# Fitting a nanobody to bacterial lactoylglutathione lyase

How does a binder grip a surface that mixes charges, nonpolar side chains and exposed backbone? This site on bacterial lactoylglutathione lyase sets a helix bearing aspartates beside a loop containing leucine, two prolines and arginine. Covering it means replacing the water around its polar groups with suitable partners. All structures and binding effects here are predicted from computer models, not measured.

Target: MRLAFTHIALHVADLDRSIQFYEDYCGLETVHLRDEPQGANVAWLAEPGKGDQFVVVLIDKGAPQPQPDGDFSHLGFALESKQAVDDVAARGGDLLAWPPRQAPYPVGYYCALKDPDGRFVEFSYGQPLGPGAELAESTGD

Starting nanobody: QVQLQESGGGLVQAGGSLRLSCAASGSIPSIISMTWYRQAPGKQREWVATMYDDDDEYYASSVEGRFTLSRDNAKNTVYLQMNSLKPEDTAVYYCNLQTLFKTYWGQGTQVTVSS

Predicted structure:
């Protein structure tokens, strides 16, 4: 049996604002946009050149439910250095939810922002698991 | 209910030093972190430095080596020692207290660094 992990889909209150967030902070690009005159709009976002590997789908479907207190569910993105994590935290402004911190294996050095709907989005350096783990090895810096 | 009071701001010449204080009062729940932010006119608020409840400290690259956090738990106060100040450090500095369920903000203290 063959299967692959293809996507995660998120309801968003404001599609344009959410596209802007994931493009500006997460480096994603829109690879498909469905624009319906009378219905929900949907954007499919992926890493540049990787639209056939994994996508984040944003669905404009009203106001999503806020995360309950104590629920730290999040998306994660790998960055190439501690400096990159610090830069996200510094320019994140009012969006910064988790200031930079070094955590034990396998977490690494990380921070988190809230996206426009209040979801946590983690940015990390040095996580040895998942897509992007090779970034720390390949730079030689 | 928590109240945060920043103090220690002022006018200083480039290369000088200031020490900011952030004092927490009221019914203070369990603290996760205390963070300094700053905001210059016309710019976004910028993360500066964070002290976690285990005394780990983290600094933005723009201030690392020049700014130092410390705290006095008996007074529920965190300090930011700012050395080698530059005109680029001119901003209103805000203290942020994070607990498990809420964050609290102070009203800010002005730091002005003249050349």

Numbering is sequential along each chain and follows no antibody scheme. Residues belong to the binder unless marked as the target's. The baseline is the best design so far.

## 1. T50N/Y52K/Y58K

Problem: In CDR2, T50 rests on target P99. Y52 hydrogen-bonds to that proline's backbone and lies against target R101. Y58 contacts target P100, R101, Q102 and Y109, hydrogen-bonding to the Q102 backbone. Does T50N/Y52K/Y58K enhance affinity over the start?

Solution: No, predicted affinity is greatly diminished, and no reliable pose emerges. Replacing two rings with positive charges near an arginine is a plausible cause, though the substitutions are not tested separately.

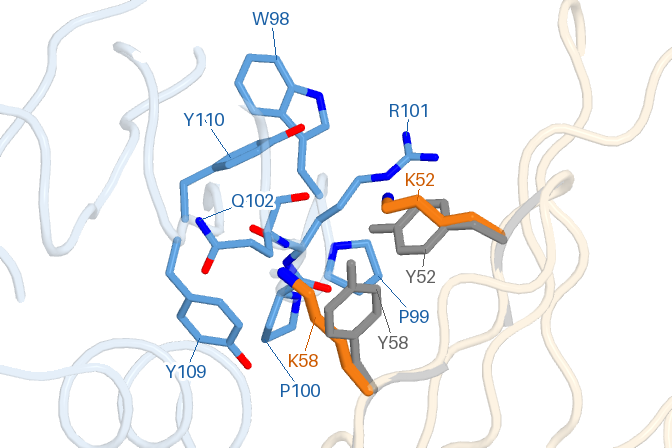
Y58K and Y52K overlaid on the earlier pose, with old side chains gray, new ones orange and target residues, including P99, R101 and Y109, blue. The close-ups each come from a single predicted structure, whose polar contacts are dashed; some don't hold up in repeat predictions, and the text doesn't count them.

## 2. P29T/S33Y/E57T

Problem: P29 and S33 in CDR1 and E57 in CDR2 make no lasting target contact. Which way does affinity move with P29T/S33Y/E57T?

Solution: Upward, by prediction, and this variant becomes the baseline. Y33 lies against target P99 and hydrogen-bonds to the backbone of target A97, while neither threonine engages. Aromatic rings suit proline's nonpolar face, which may contribute, but the gain belongs to the trio.

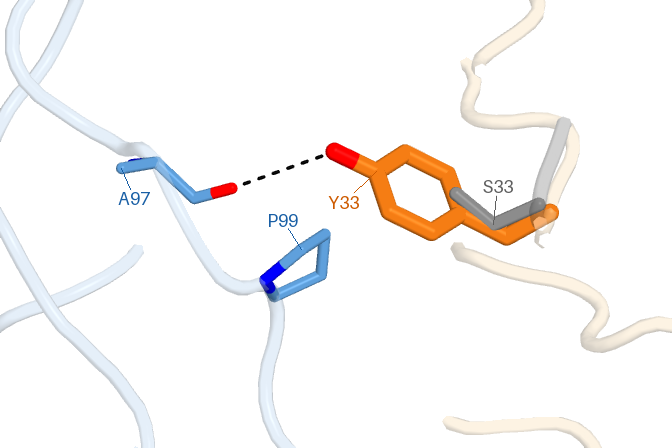
S33Y with target A97 and P99.

## 3. Y52R

Problem: Y52 spans the target's P99 backbone and R101. After Y52R, how well does the nanobody bind?

Solution: Probably far less well than before. The model cannot place it convincingly. Arginine likely sacrifices the ring's packing while repelling target R101.

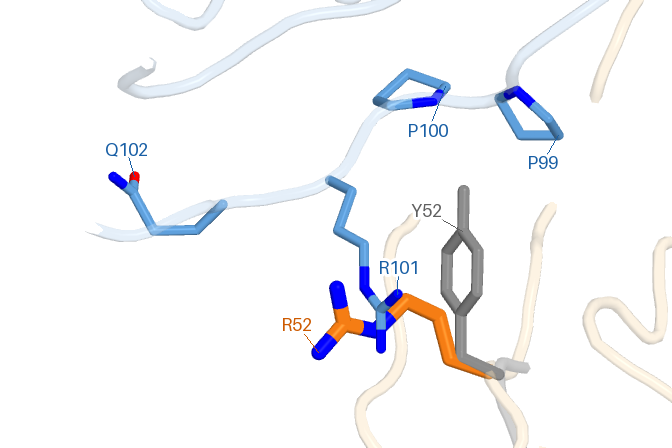
Y52R overlaid on the earlier pose, with target P99 through Q102.

## 4. T35E/D54W/Y59G

Problem: T35 in CDR1 grazes target P99. In CDR2, D54 forms a salt bridge with target R101, and Y59 brushes target D86. Is the nanobody a worse binder after T35E/D54W/Y59G?

Solution: Yes, it is predicted to bind far worse, with no dependable pose. The lost salt bridge, a charge beside proline or a loosened backbone could each contribute.

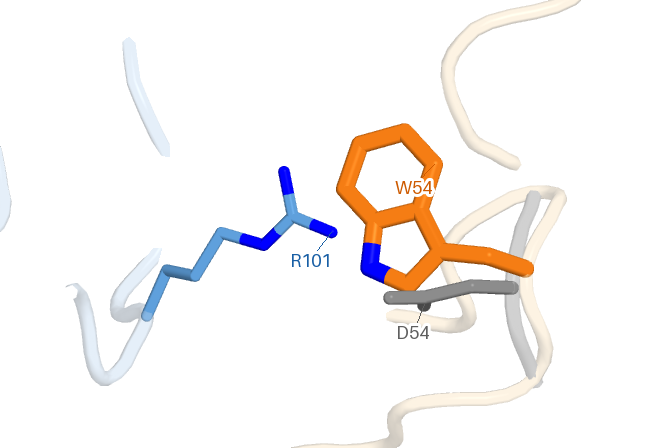
D54W overlaid on the earlier pose, with target R101.

## 5. F101G

Problem: F101 in CDR3 has no stable partner on the target. Imagine a variant differing from the baseline only by F101G. How would its affinity compare?

Solution: Predicted affinity is higher, and F101G is kept. G101 finds no partner either, so contacts do not explain the gain. Glycine may let the loop turn more comfortably.

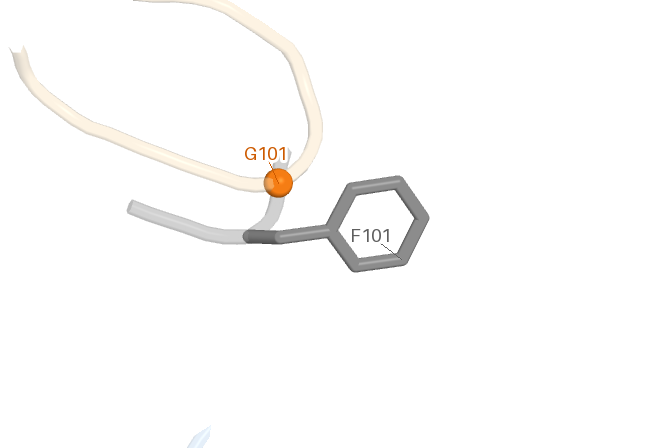
F101G, with no target residue nearby.

## 6. K102G

Problem: Neighbouring K102 also lacks a persistent target contact. Does K102G enhance affinity over the baseline?

Solution: No, computed affinity is sharply diminished, and the pose becomes uncertain. No lost contact accounts for this. A second consecutive glycine might make CDR3 too flexible.

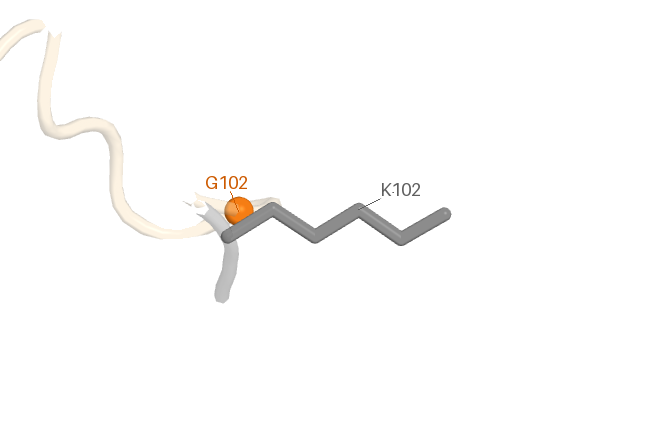
K102G overlaid on the earlier pose, with no target residue nearby.

## 7. T50Q/Y52I/Y59R

Problem: T50 touches target P99, and Y59 skims target D86. In this baseline, Y52 hydrogen-bonds to the target backbone at both P99 and P100 while leaning on R101. Which way does affinity move with T50Q/Y52I/Y59R?

Solution: Steeply downward in the prediction, leaving no trustworthy pose. Isoleucine has neither a flat ring nor a side-chain hydrogen-bond donor, though the other substitutions may share responsibility.

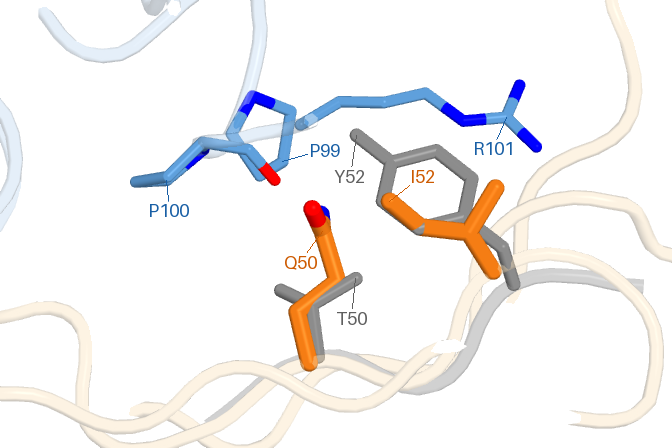
Y52I and T50Q overlaid on the earlier pose, with target P99, P100 and R101.

## 8. Y52W/D55G/T103Q

Problem: Y52 engages target P99, P100 and R101, whereas D55 in CDR2 and T103 in CDR3 have no regular partners there. After Y52W/D55G/T103Q, how well does the nanobody bind?

Solution: Probably less well than before. W52 covers target P99 and R101 and retains the P100 backbone hydrogen bond, but loses the one to P99. The larger ring seems an imperfect substitute, although its effect is not isolated.

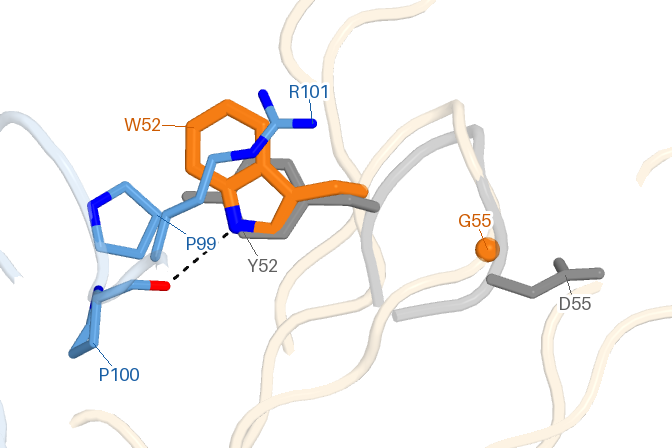
Y52W and D55G with target P99, P100 and R101.

## 9. D54L

Problem: D54 pairs its negative charge with target R101. Is the nanobody a worse binder after D54L?

Solution: Yes, it is expected to bind worse. L54 makes no lasting contact, and D53 and D56 form salt bridges with target R101 instead. These neighbours apparently cannot fully replace an acid at position 54.

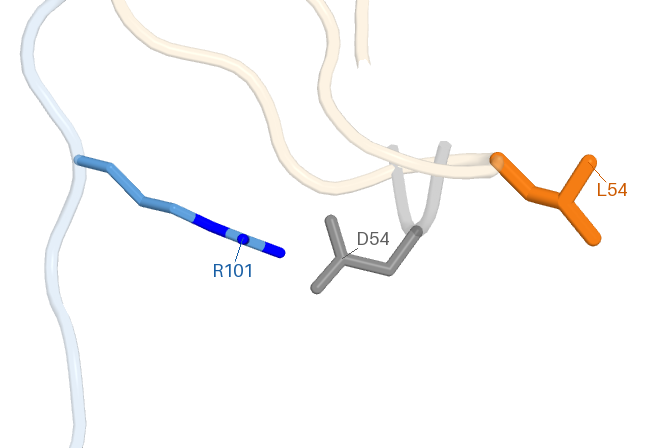
D54L with target R101.

## 10. T57A/Q98K/K102G

Problem: T57 in CDR2 and Q98 and K102 in CDR3 have no consistent target contacts. Imagine the baseline with T57A/Q98K/K102G. How would its affinity compare?

Solution: Modelled affinity is lower, although a pose survives this time despite K102G. K98 grazes target L96, and W105 gains a hydrogen bond to target D94. However, W47 leaves target L96, and Y58 loses its contact with target P100 and its backbone bond to target Q102. These indirect losses may outweigh the gains.

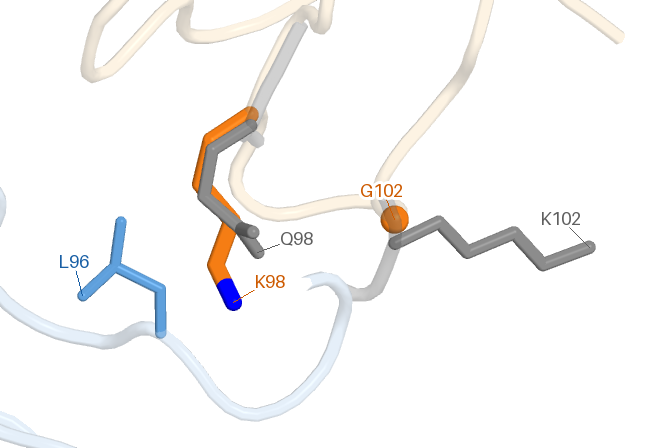
Q98K and K102G with target L96, the old binder overlaid on the new pose.

## 11. Y52E

Problem: Y52 bonds to the target's proline backbone beside positively charged target R101. Does Y52E enhance affinity?

Solution: No, predicted affinity is greatly diminished, without a convincing pose. Opposite charge seems insufficient here, since glutamate lacks the ring and cannot donate a hydrogen bond to a backbone carbonyl.

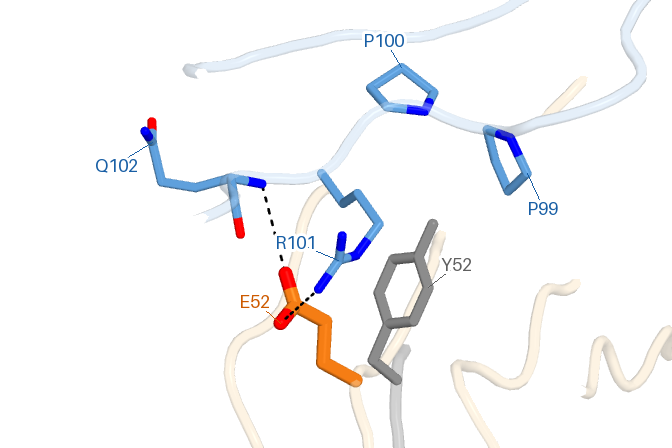
Y52E with target P99 through Q102.

## 12. Y33G/Y52H/Y58F

Problem: Y33 rests on target P99, while Y52 and Y58 both touch target R101 and hydrogen-bond to the adjoining backbone. Which way does affinity move with Y33G/Y52H/Y58F?

Solution: Downward, by prediction. G33 loses contact. H52 keeps target R101 and the P100 bond, but not the P99 bond. F58 still packs but, lacking a hydroxyl, loses the bond to target Q102. D53 gains a salt bridge to target R101. The remaining rings may preserve the pose while gripping less well.

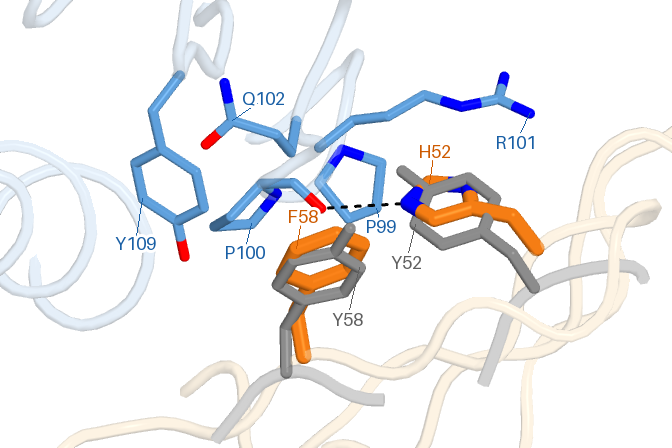
Y58F and Y52H with target P99 through Q102 and Y109.

## 13. T35M

Problem: T35 only just reaches target P99. After T35M, how well does the nanobody bind?

Solution: Probably less well than before. M35 now sits against target P99, so the contacts alone do not explain the decline. Its longer side chain may crowd neighbours around that proline.

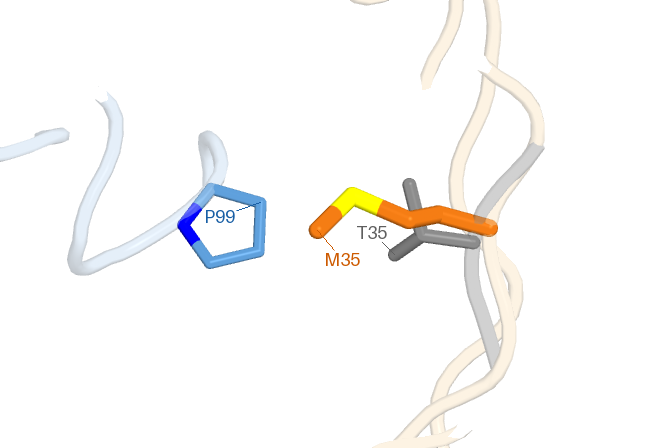
T35M with target P99.

## 14. Y52M

Problem: Y52 offers a ring to target R101 and a hydroxyl to the target backbone. Is the nanobody a worse binder after Y52M?

Solution: Yes, it is computed to bind far worse, and no clear pose is found. Flexible, nonpolar bulk apparently cannot stand in for a hydrogen-bonding aromatic ring.

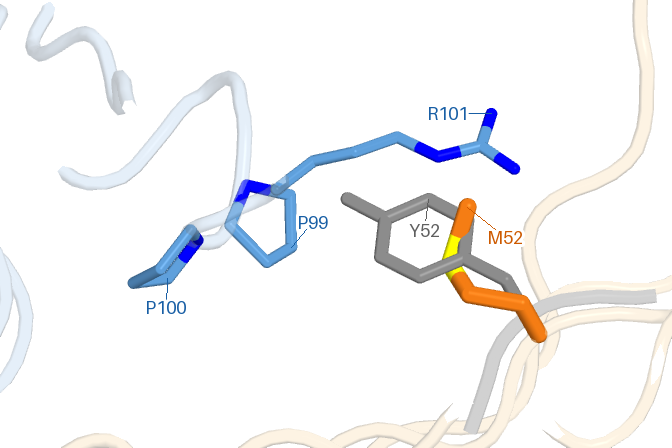
Y52M overlaid on the earlier pose, with target P99, P100 and R101.

## 15. T103E

Problem: T103 in CDR3 makes no sustained target contact. Imagine a variant differing only by T103E. How would its affinity compare?

Solution: Predicted affinity is higher, and T103E joins the baseline. E103 has no stable target partner either, leaving the gain unexplained by contacts.

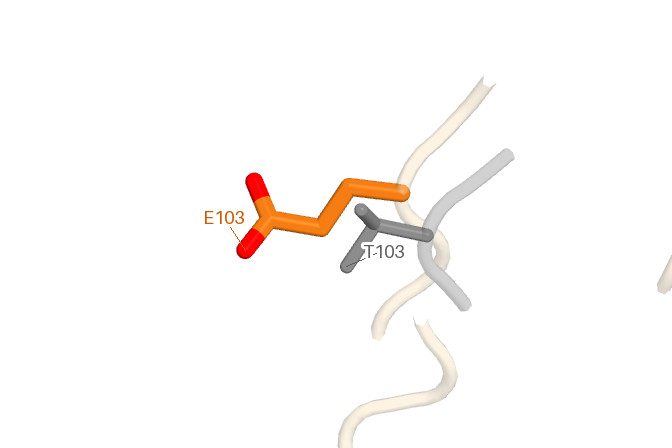
T103E, with no target residue nearby.

## 16. I28V/D55G/D56E

Problem: I28 in CDR1 and D55 in CDR2 lack lasting contacts, while D56 brushes target R101. Does I28V/D55G/D56E enhance affinity?

Solution: No, predicted affinity is comparable, and the baseline stays. V28 and G55 remain unengaged, and E56 keeps both the charge and the light touch on target R101. These peripheral changes appear tolerated together.

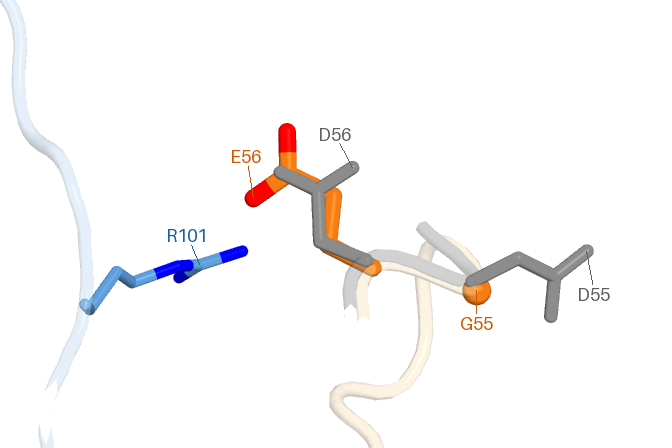
D56E and D55G with target R101.

## 17. M34L/Q98K/L100S

Problem: M34 in CDR1 and Q98 and L100 in CDR3 have no firm target contacts. Which way does affinity move with M34L/Q98K/L100S?

Solution: Upward in the prediction, and all three are kept. None of the new side chains steadily engages the target, and S61 loses its hydrogen bond to target Q83. Contacts do not explain the gain, which might reflect altered loop shape or internal packing.

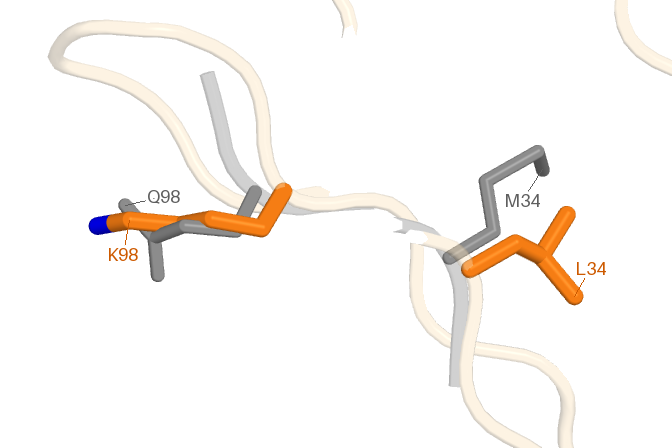
M34L and Q98K, with no target residue nearby.

## What the target wants

Variant 17 is the best overall. It carries P29T/S33Y/M34L/E57T/Q98K/L100S/F101G/T103E and is predicted to bind far better than the start, with a confidently modelled interface.

Final nanobody: QVQLQESGGGLVQAGGSLRLSCAASGSITSIIYLTWYRQAPGKQREWVATMYDDDDTYYASSVEGRFTLSRDNAKNTVYLQMNSLKPEDTAVYYCNLKTSGKEYWGQGTQVTVSS

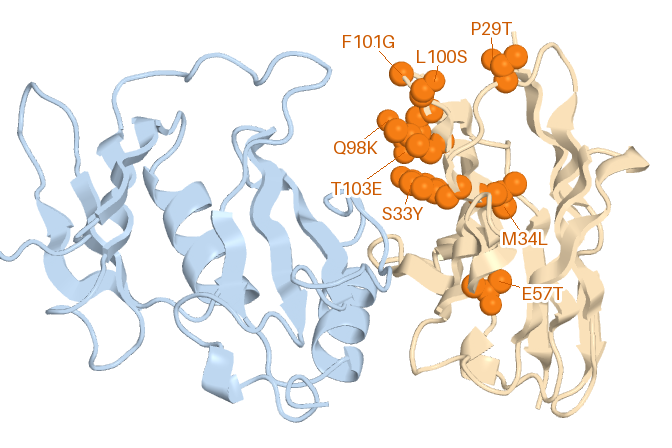
The final complex, with the target pale blue, the binder pale orange and side chains that differ from the start as orange spheres.

The predictions favor tyrosines at 52 and 58, which combine packing around target R101 with backbone hydrogen bonds, and aspartate at 54 to pair with that arginine. Y33 and T50 cover target P99.

The framework supplies the rest of the interface, though no variant tests these positions directly. Aromatic Y37 and W47 cover target L96, with W47 also reaching the target's helix and P100. R45 pairs with target D94, E46 touches target A90, and S61 meets target Q83 and hydrogen-bonds to target D87. E64 lies near target D86, a possible source of repulsion.

The predictions disfavor replacing Y52, especially with a nonaromatic residue, and also disfavor leucine at 54, methionine at 35 and glycine at 102 beside G101. They favor preserving the CDR2 contacts while tuning CDR3, where G101 and E103 each help without any lasting contact with the target.